# Nanobody replacements against a Streptomyces crystallin domain

A tryptophan sat in a loop at this binding site, just ahead of a strand carrying a phenylalanine and a second tryptophan. The target was a beta/gamma crystallin domain-containing protein from Streptomyces, and the binder was a nanobody. All structures and binding outcomes here came from a prediction model, and none was measured.

Target sequence: MTSAALLTSLSLGATSASAINGVDCGPAEFLKLQVHDGAWGFEWCFANAGEYPFATILWATKIETGNNRVQWFGDGRWQPAQPIEKWTTFTWPNYPGGVRIDRIRIL

Starting nanobody: QVQLVESGGGLVRTGGSLRLSCAASGSTSGIIYTKWYRQAPGLQREWIATIAGRADPLYASSVEGRFTGSRENEETVYLYLNNLEPEDTAVYYCEVRVSSLERSYWGQGTQVTVSS

Co-folded model of the target and the binder:
């Protein structure tokens, strides 16, 4: 019987990262995203760094960043180039129906 | 003006499955979302899922991959509980938000007990 020692080679150049996840909306420290699907408006809330893809077509009308620095992916790019800072309410006054949002990112 | 009834709870063994339902009646026009929560004895209520619009449901990390929410119609939502563990033992509640009434409604809860 031969037992091979398990060599765990982890090619990580960074510290461990938490995955972005959904959370209940309530606490102000969470990222809160006001969205709609064309018919229904609702809120999604998130915690922890990472990217969250949306599987359905959504429009964002407001981002409240809480204790997070945030970008959204829309029109083929991450926006804004300088991330939205913590404790910021961000809206699109020229787009009352909001902007397409395909992904949200907490940095 | 809205009554909610959760049902489908019961006693199940570890690894088992249940389907919970949240049925609304009364003035149910304009339901924005249905949320699921659970509360184990001595613990705070835990949010576990939100079902809103046509978007895919959003889940708490503790249940993602094991629980699946779906909307049957405007008044009825299901929560499928799979690969149940003893730590899932709790009373499960739904909350419904109705836009025209600008308030939330809650059901009485349904008990889920998972034996080892």
């Amino acid at each position: 019987m031969t037992s091979a020692a398990l060599l765990t080679s982890l090619s990580l150049g960074a510290t461990s990262a938490s995955a972005i996840n959904g959370v209940d909306c309530g606490p102000a420290e969470f990222l809160k995203l006001q969205v709609h699907d064309g018919a229904w408006g609702f809120e999604w809330c998130f915690a922890n760094a990472g990217e969250y893809p949306f599987a359905t077509i959504l429009w964002a009308t407001k981002i409240e960043t809480g204790n997070n620095r945030v970008q959204w992916f829309g029109d083929g790019r991450w926006q804004p180039a300088q991330p939205i800072e913590k404790w910021t309410t961000f809206t699109w006054p020229n787009y009352p129906g909001g902007v397409r949002i395909d992904r949200i990112r907490i940095l | 003006q809205v009554q909610l009834v959760e049902s489908g709870g019961g006693l199940v063994r570890t690894g088992g499955s249940l389907r919970l339902s949240c049925a609304a009646s009364g003035s149910t026009s304009g339901i924005i979302y249905t949320k699921w929560y659970r509360q184990a004895p001595g613990l705070q209520r835990e949010w576990i899922a939100t079902i809103a619009g046509r978007a895919d449901p959003l889940y708490a990390s503790s249940v993602e991959g094991r629980f699946t929410g779906s909307r049957e119609n405007e008044e009825t939502v299901y929560l499928y509980l799979n690969n149940l563990e003893p730590e899932d033992t709790a009373v499960y509640y739904c909350e419904v938000r109705v836009s025209s009434l600008e308030r939330s409604y809650w059901g009485q809860g349904t008990q889920v007990t998972v034996s080892s």

Residues are numbered sequentially along each chain, without an antibody numbering scheme. At the start, the binder's Lys35, Tyr37 and Trp47 surrounded the target's Asp24, while its CDR2 loop lay against the target's Phe42 and Trp44. Each mutant carried two binder replacements and was compared with the working design, meaning the best one so far.

## K35R and T50F

In silico, K35R with T50F lowered affinity sharply. The binder's Lys35 in CDR1 had formed a salt bridge with the target's Asp24, and Thr50 in CDR2 had rested on the target's Trp44. Arginine kept the charge, but both new side chains were larger and may have crowded the interface. The mutant could not be placed reliably.

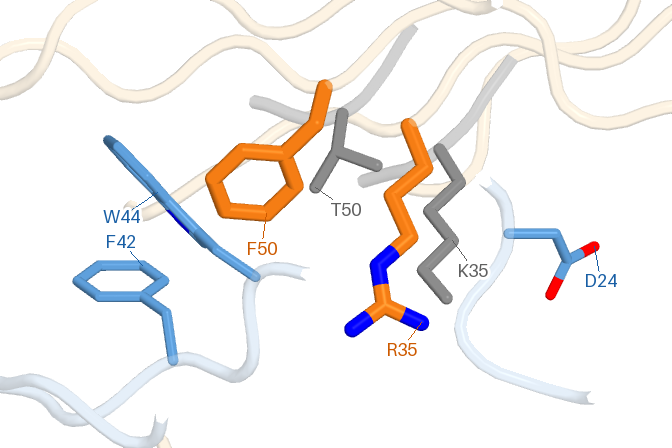
T50F and K35R near the target's Asp24, Phe42 and Trp44, with old side chains gray, new ones orange and target residues blue. Here and below, any dashes link polar atoms that lie close in one sampled model; only those that persist from model to model count as bonds in the text.

## I31L and D56H

I31L with D56H was predicted to be a poorer binder than the working design. Ile31 in CDR1 had only grazed the target's Trp40, and Asp56 in CDR2 had grazed its Trp44, Ala55 and Thr56. Such faint contacts did not explain why the mutant's placement became uncertain.

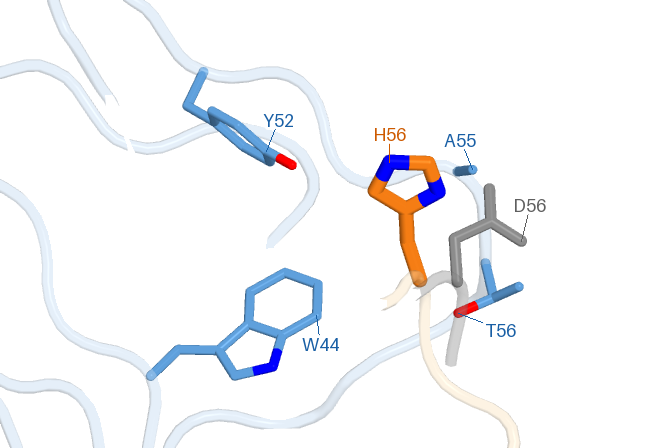
D56H beside the target's Trp44, Tyr52, Ala55 and Thr56.

## I31L and K35Q

With I31L and K35Q, predicted binding went far down. No dependable binding mode emerged. Glutamine can hydrogen bond but has no charge to pair with the target's Asp24, which may explain why this mutant fell further than the previous one carrying I31L.

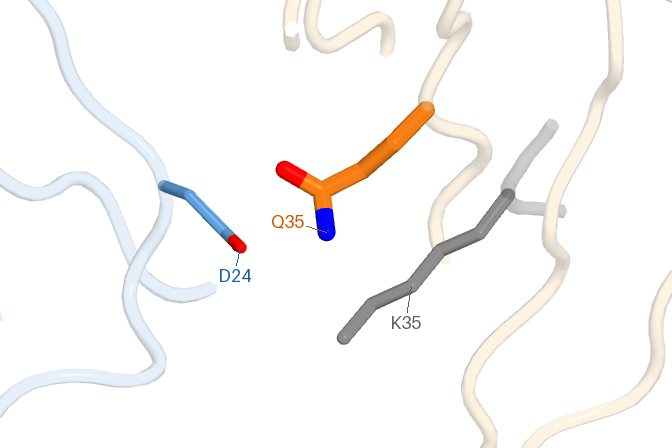
K35Q next to the target's Asp24.

## T34F and R54P

The T34F and R54P changes seemed to hurt badly in the model. Thr34 in CDR1 had no consistent target contact, whereas Arg54 in CDR2 made a backbone hydrogen bond to the target's Asp37. Proline lacks a backbone NH and restricts loop shape, and phenylalanine might have disturbed the nanobody's own packing. Either could explain the lack of a settled complex.

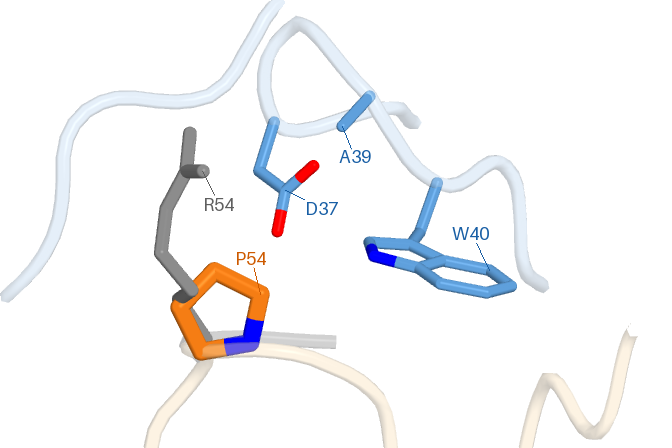
R54P, laid onto the earlier design's pose, with the target's Asp37, Ala39 and Trp40.

## R54Y and L58Y

In silico, R54Y with L58Y greatly reduced affinity. Besides changing the residue bonded to the target's Asp37, this replaced CDR2's Leu58, which had nestled against the target's Gly22, Trp44 and Tyr52. A rigid ring with a hydroxyl may have suited that space poorly, though there was no trustworthy structure to check.

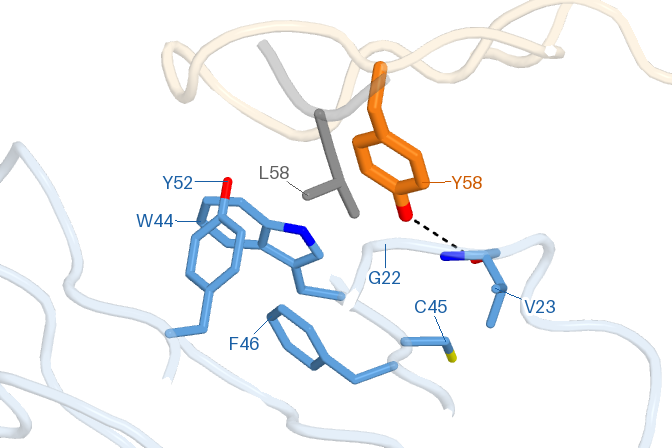
L58Y among the target's Gly22, Trp44, Phe46 and Tyr52.

## D56N and L58W

D56N with L58W was predicted to bind less well than the working design. Asparagine removed a charge at a marginal contact, while tryptophan put a double ring where leucine had met the target's Trp44 and Tyr52. The binding mode was unresolved, with crowding one possible cause.

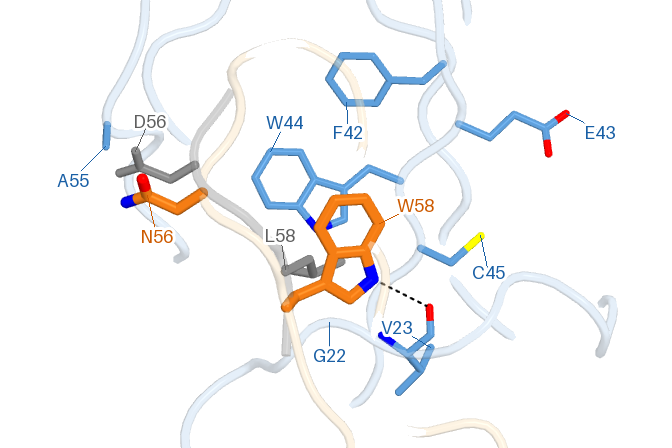
L58W and D56N near the target's Gly22, Phe42, Trp44 and Ala55.

## A52M and L58Q

Predicted binding dropped steeply with A52M and L58Q. The binder's Ala52 in CDR2 had sat against the target's Phe42, perhaps leaving little room for methionine. Glutamine brought a polar amide into Leu58's largely hydrophobic surroundings. Neither new side chain could be located with confidence.

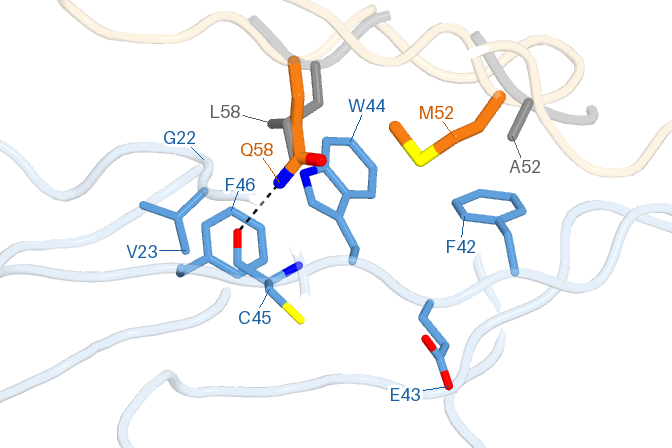
L58Q and A52M with the target's Gly22, Phe42, Trp44 and Phe46.

## G53W and Y59T

G53W with Y59T seemed to do serious harm to modelled binding. In CDR2, Gly53 had brushed the target's Asp37, Trp40 and Phe42, and Tyr59 had brushed its Gly22. Glycine allows close approach and unusual backbone angles, so tryptophan may have upset the loop. No convincing complex was found.

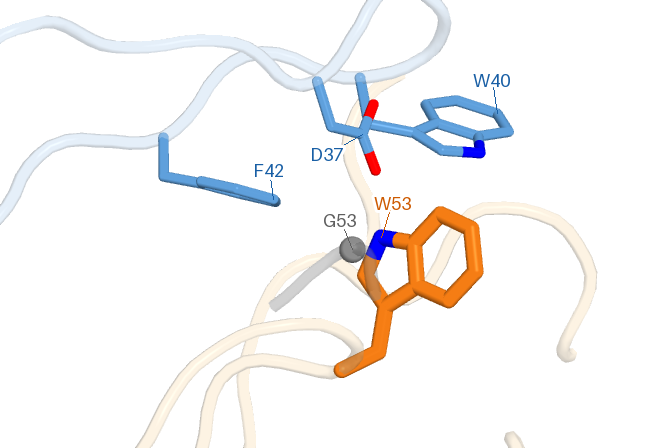
G53W by the target's Asp37, Trp40 and Phe42.

## A52G and G53S

In silico, A52G with G53S cut affinity severely, leaving no clear binding mode. The first replacement removed the methyl group that touched the target's Phe42, and the second added a small side chain next door. This stretch of CDR2 apparently tolerated even modest changes poorly.

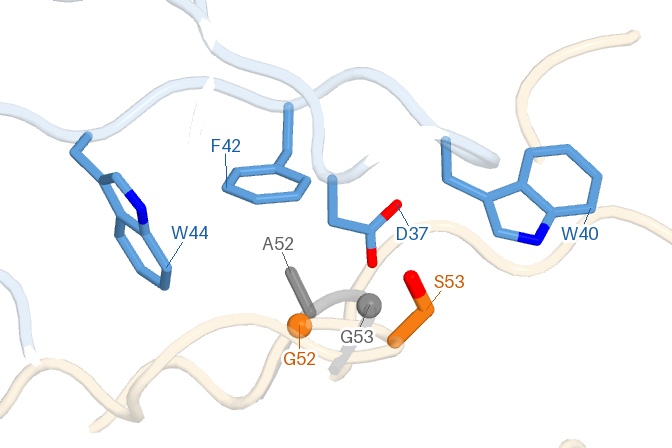
G53S and A52G facing the target's Asp37, Trp40, Phe42 and Trp44.

## G30S and Y59F

G30S with Y59F was expected to be on par with the working design. In CDR1, Gly30 had made no lasting contact, and serine only skimmed the target's Trp40. Phe59 brushed the target's Gly22 as tyrosine had, suggesting the hydroxyl mattered little. The binder's Ser61 also gained a contact with the target's Asn21, but the mutant was not kept.

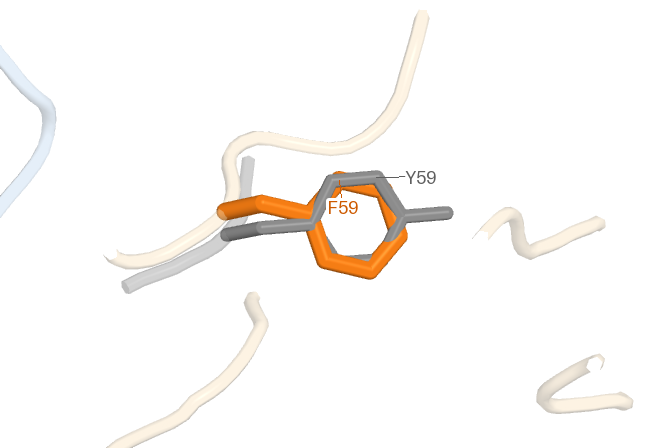
Y59F, with no target residue close enough to be drawn.

## G53I and R54H

With G53I and R54H, computed binding fell a long way. Branched isoleucine replaced the glycine near the target's Phe42, and histidine replaced the arginine whose backbone bonded to its Asp37. The mutant had no secure placement, again consistent with a need for glycine at 53.

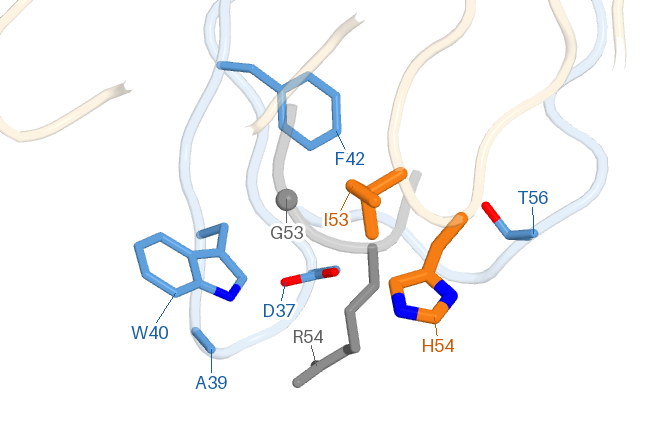
R54H and G53I near the target's Asp37, Trp40, Phe42 and Thr56.

## I32T and K35L

I32T with K35L seemed very damaging in the prediction. Ile32 in CDR1 had leaned on the target's Phe42, and threonine offered less hydrophobic surface. Leucine at 35 could not form a salt bridge with the target's Asp24, a plausible reason why no reliable complex appeared.

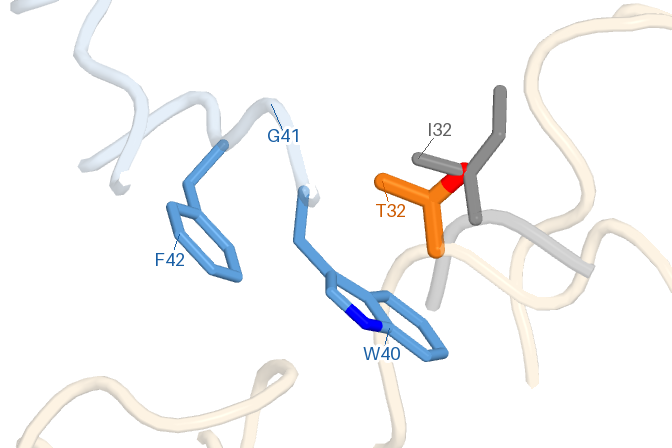
I32T alongside the target's Trp40, Gly41 and Phe42.

## G30A and G53L

In silico, G30A with G53L weakened binding greatly, and the binder's position became uncertain. Position 30 had no regular target contact and had accepted serine, so suspicion fell on leucine crowding the spot by the target's Trp40 and Phe42. The starting nanobody remained the working design.

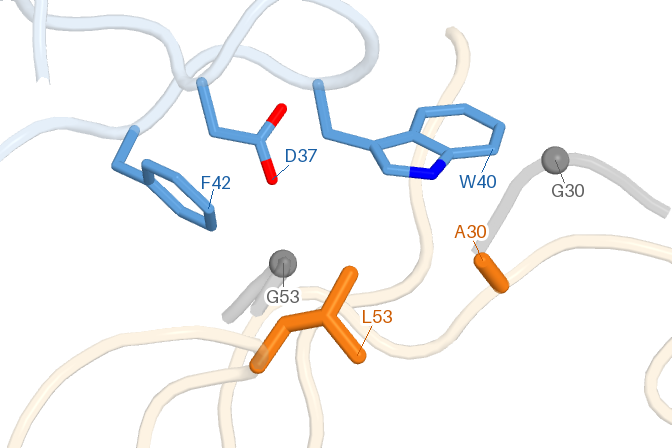
G53L and G30A with the target's Asp37, Trp40 and Phe42.

## I32K and D56A

I32K with D56A was predicted to be a better binder, and it became the working design. Lys32 gave up isoleucine's contact with the target's Phe42 and only grazed Gly41. Ala56 kept aspartate's light touches on the target's Trp44, Ala55 and Thr56.

These contacts did not explain the gain. Both replacements made the binder more positive, which might suit a site containing Asp24, Asp37 and Glu43. However, the earlier mutants that removed Asp56 had lost ground, so removing that charge was not sufficient.

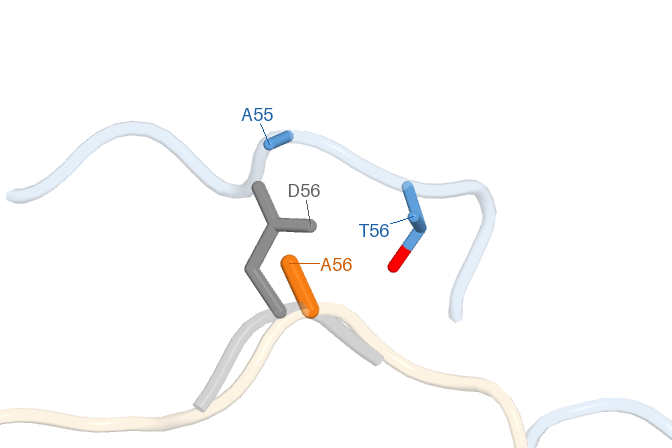
D56A beside the target's Ala55 and Thr56.

## I31R and T50H

Predicted binding went up with I31R and T50H, and both were carried forward. Where Ile31 had scarcely reached the target's Trp40, Arg31 lay against Ala39 and Trp40. Arginine's long, positively charged side chain is a common partner for tryptophan rings. Thr50 had lost steady contact in the working design, and His50 restored packing on the target's Trp44.

The binder's unchanged Tyr33 also settled against the target's Trp40 and Gly41, hydrogen bonding to the Gly41 backbone. Together these gains apparently outweighed the loss of the backbone bond from the binder's Arg54 to the target's Asp37.

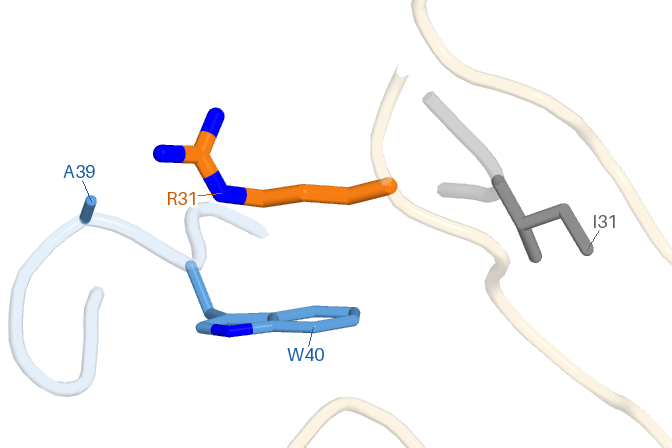
I31R with the target's Ala39 and Trp40.

## R31K and A55V

R31K with A55V seemed to help modelled binding, giving a new working design. Lys31 stayed on the target's Trp40 and added a hydrogen bond to the backbone of Ala39. In CDR2, Ala55 had touched the target's Thr56 and made a backbone hydrogen bond to its Asp37. Val55 lost that bond but packed against the target's Asp37, Phe42, Trp44, Thr56 and Leu58, as though its two methyl groups filled a hollow.

The binder's His50 also gained a hydrogen bond to the target's Trp44. Neither replacement was tried alone, so the credit could not be divided.

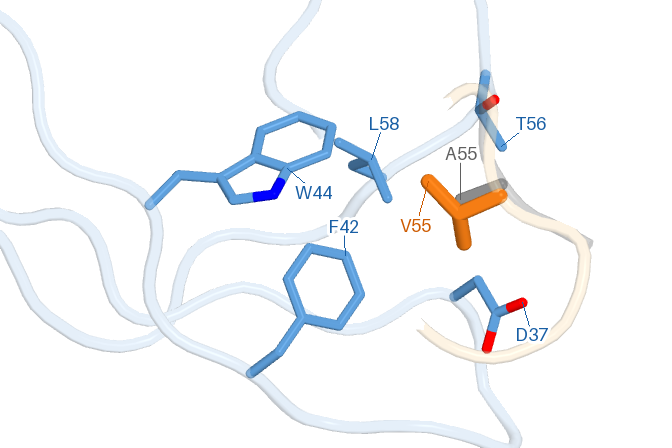
A55V among the target's Asp37, Phe42, Trp44, Thr56 and Leu58.

## K31L and Y33F

In silico, K31L with Y33F lowered affinity drastically. Lys31 had hydrogen bonded to the target's Ala39 backbone, and Tyr33 to its Gly41 backbone while lying on Trp40, Gly41 and Phe42. The replacements kept hydrophobic bulk but removed both polar tips. No firm binding mode remained, suggesting that packing alone could not hold this target loop.

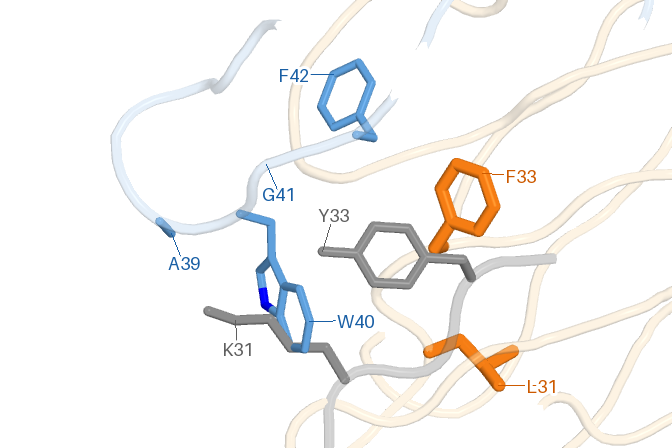
Y33F and K31L by the target's Ala39, Trp40, Gly41 and Phe42.

## H50T and S99L

H50T with S99L was expected to be a much poorer binder than the working design. His50 had contacted the target's Phe42 and Trp44 and hydrogen bonded to the latter, while threonine kept only the Trp44 packing. In CDR3, Leu99 reached the target's Gly41, where serine had made no regular contact.

The binder's Tyr33 lost its hold on the target's Trp40 and Gly41, possibly displaced by the leucine or no longer supported by the histidine. New contacts from the binder's Arg71 and Glu74 to Trp40 did not compensate.

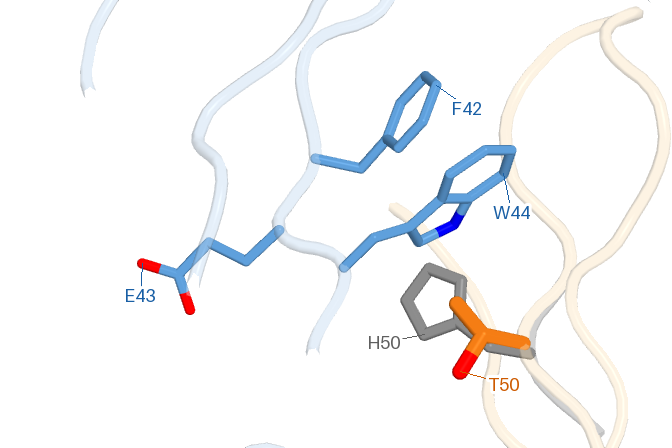
H50T near the target's Phe42, Glu43 and Trp44.

## A52G and G53E

With A52G and G53E, expected binding went down heavily. Ala52's methyl contact with the target's Phe42 was removed, and an acidic side chain replaced the glycine skimming its Trp40. The complex could not be modelled confidently, as with every other mutant at position 53.

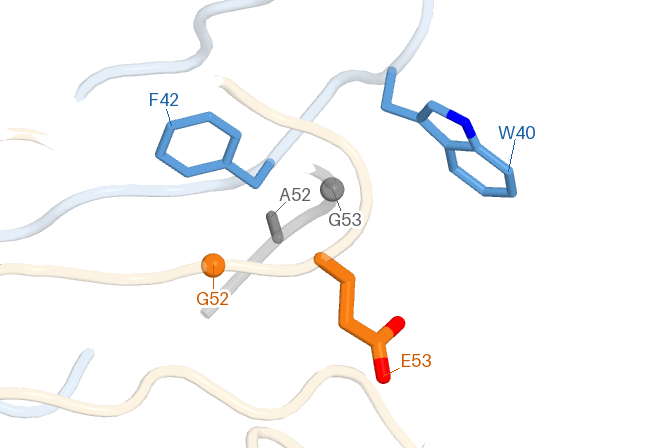
A52G and G53E with the target's Trp40 and Phe42.

## The resulting design

The best design came from the R31K and A55V mutant and differed from the start by I31K, I32K, T50H, A55V and D56A. It was predicted to bind far better than the starting nanobody, with a confidently modelled interface.

Final nanobody: QVQLVESGGGLVRTGGSLRLSCAASGSTSGKKYTKWYRQAPGLQREWIAHIAGRVAPLYASSVEGRFTGSRENEETVYLYLNNLEPEDTAVYYCEVRVSSLERSYWGQGTQVTVSS

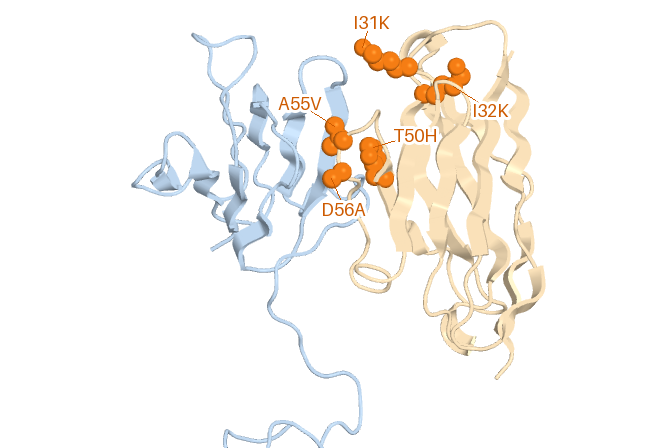
The whole final complex, with the target pale blue, the binder pale orange and side chains that differ from the start as orange spheres.

## What the target wanted

The predictions favored lysine at binder position 35 for the target's Asp24, supported by framework Tyr37 and Trp47. At the target's Ala39 to Gly41 loop, they favored side chains that both packed and hydrogen bonded to the backbone, namely Lys31 and Tyr33. Around the target's Phe42 and Trp44, they favored a polar ring at binder position 50 and compact hydrophobic residues in Ala52, Val55 and Leu58. Lys32 and Ala56 belonged to the preferred set for less clear reasons.

The predictions argued against replacing the binder's Gly53 or Lys35, resizing Ala52, putting aromatic or polar residues at 58, and stripping the polar groups from 31 and 33. Because all replacements came in pairs, these preferences remained inferences about the individual positions.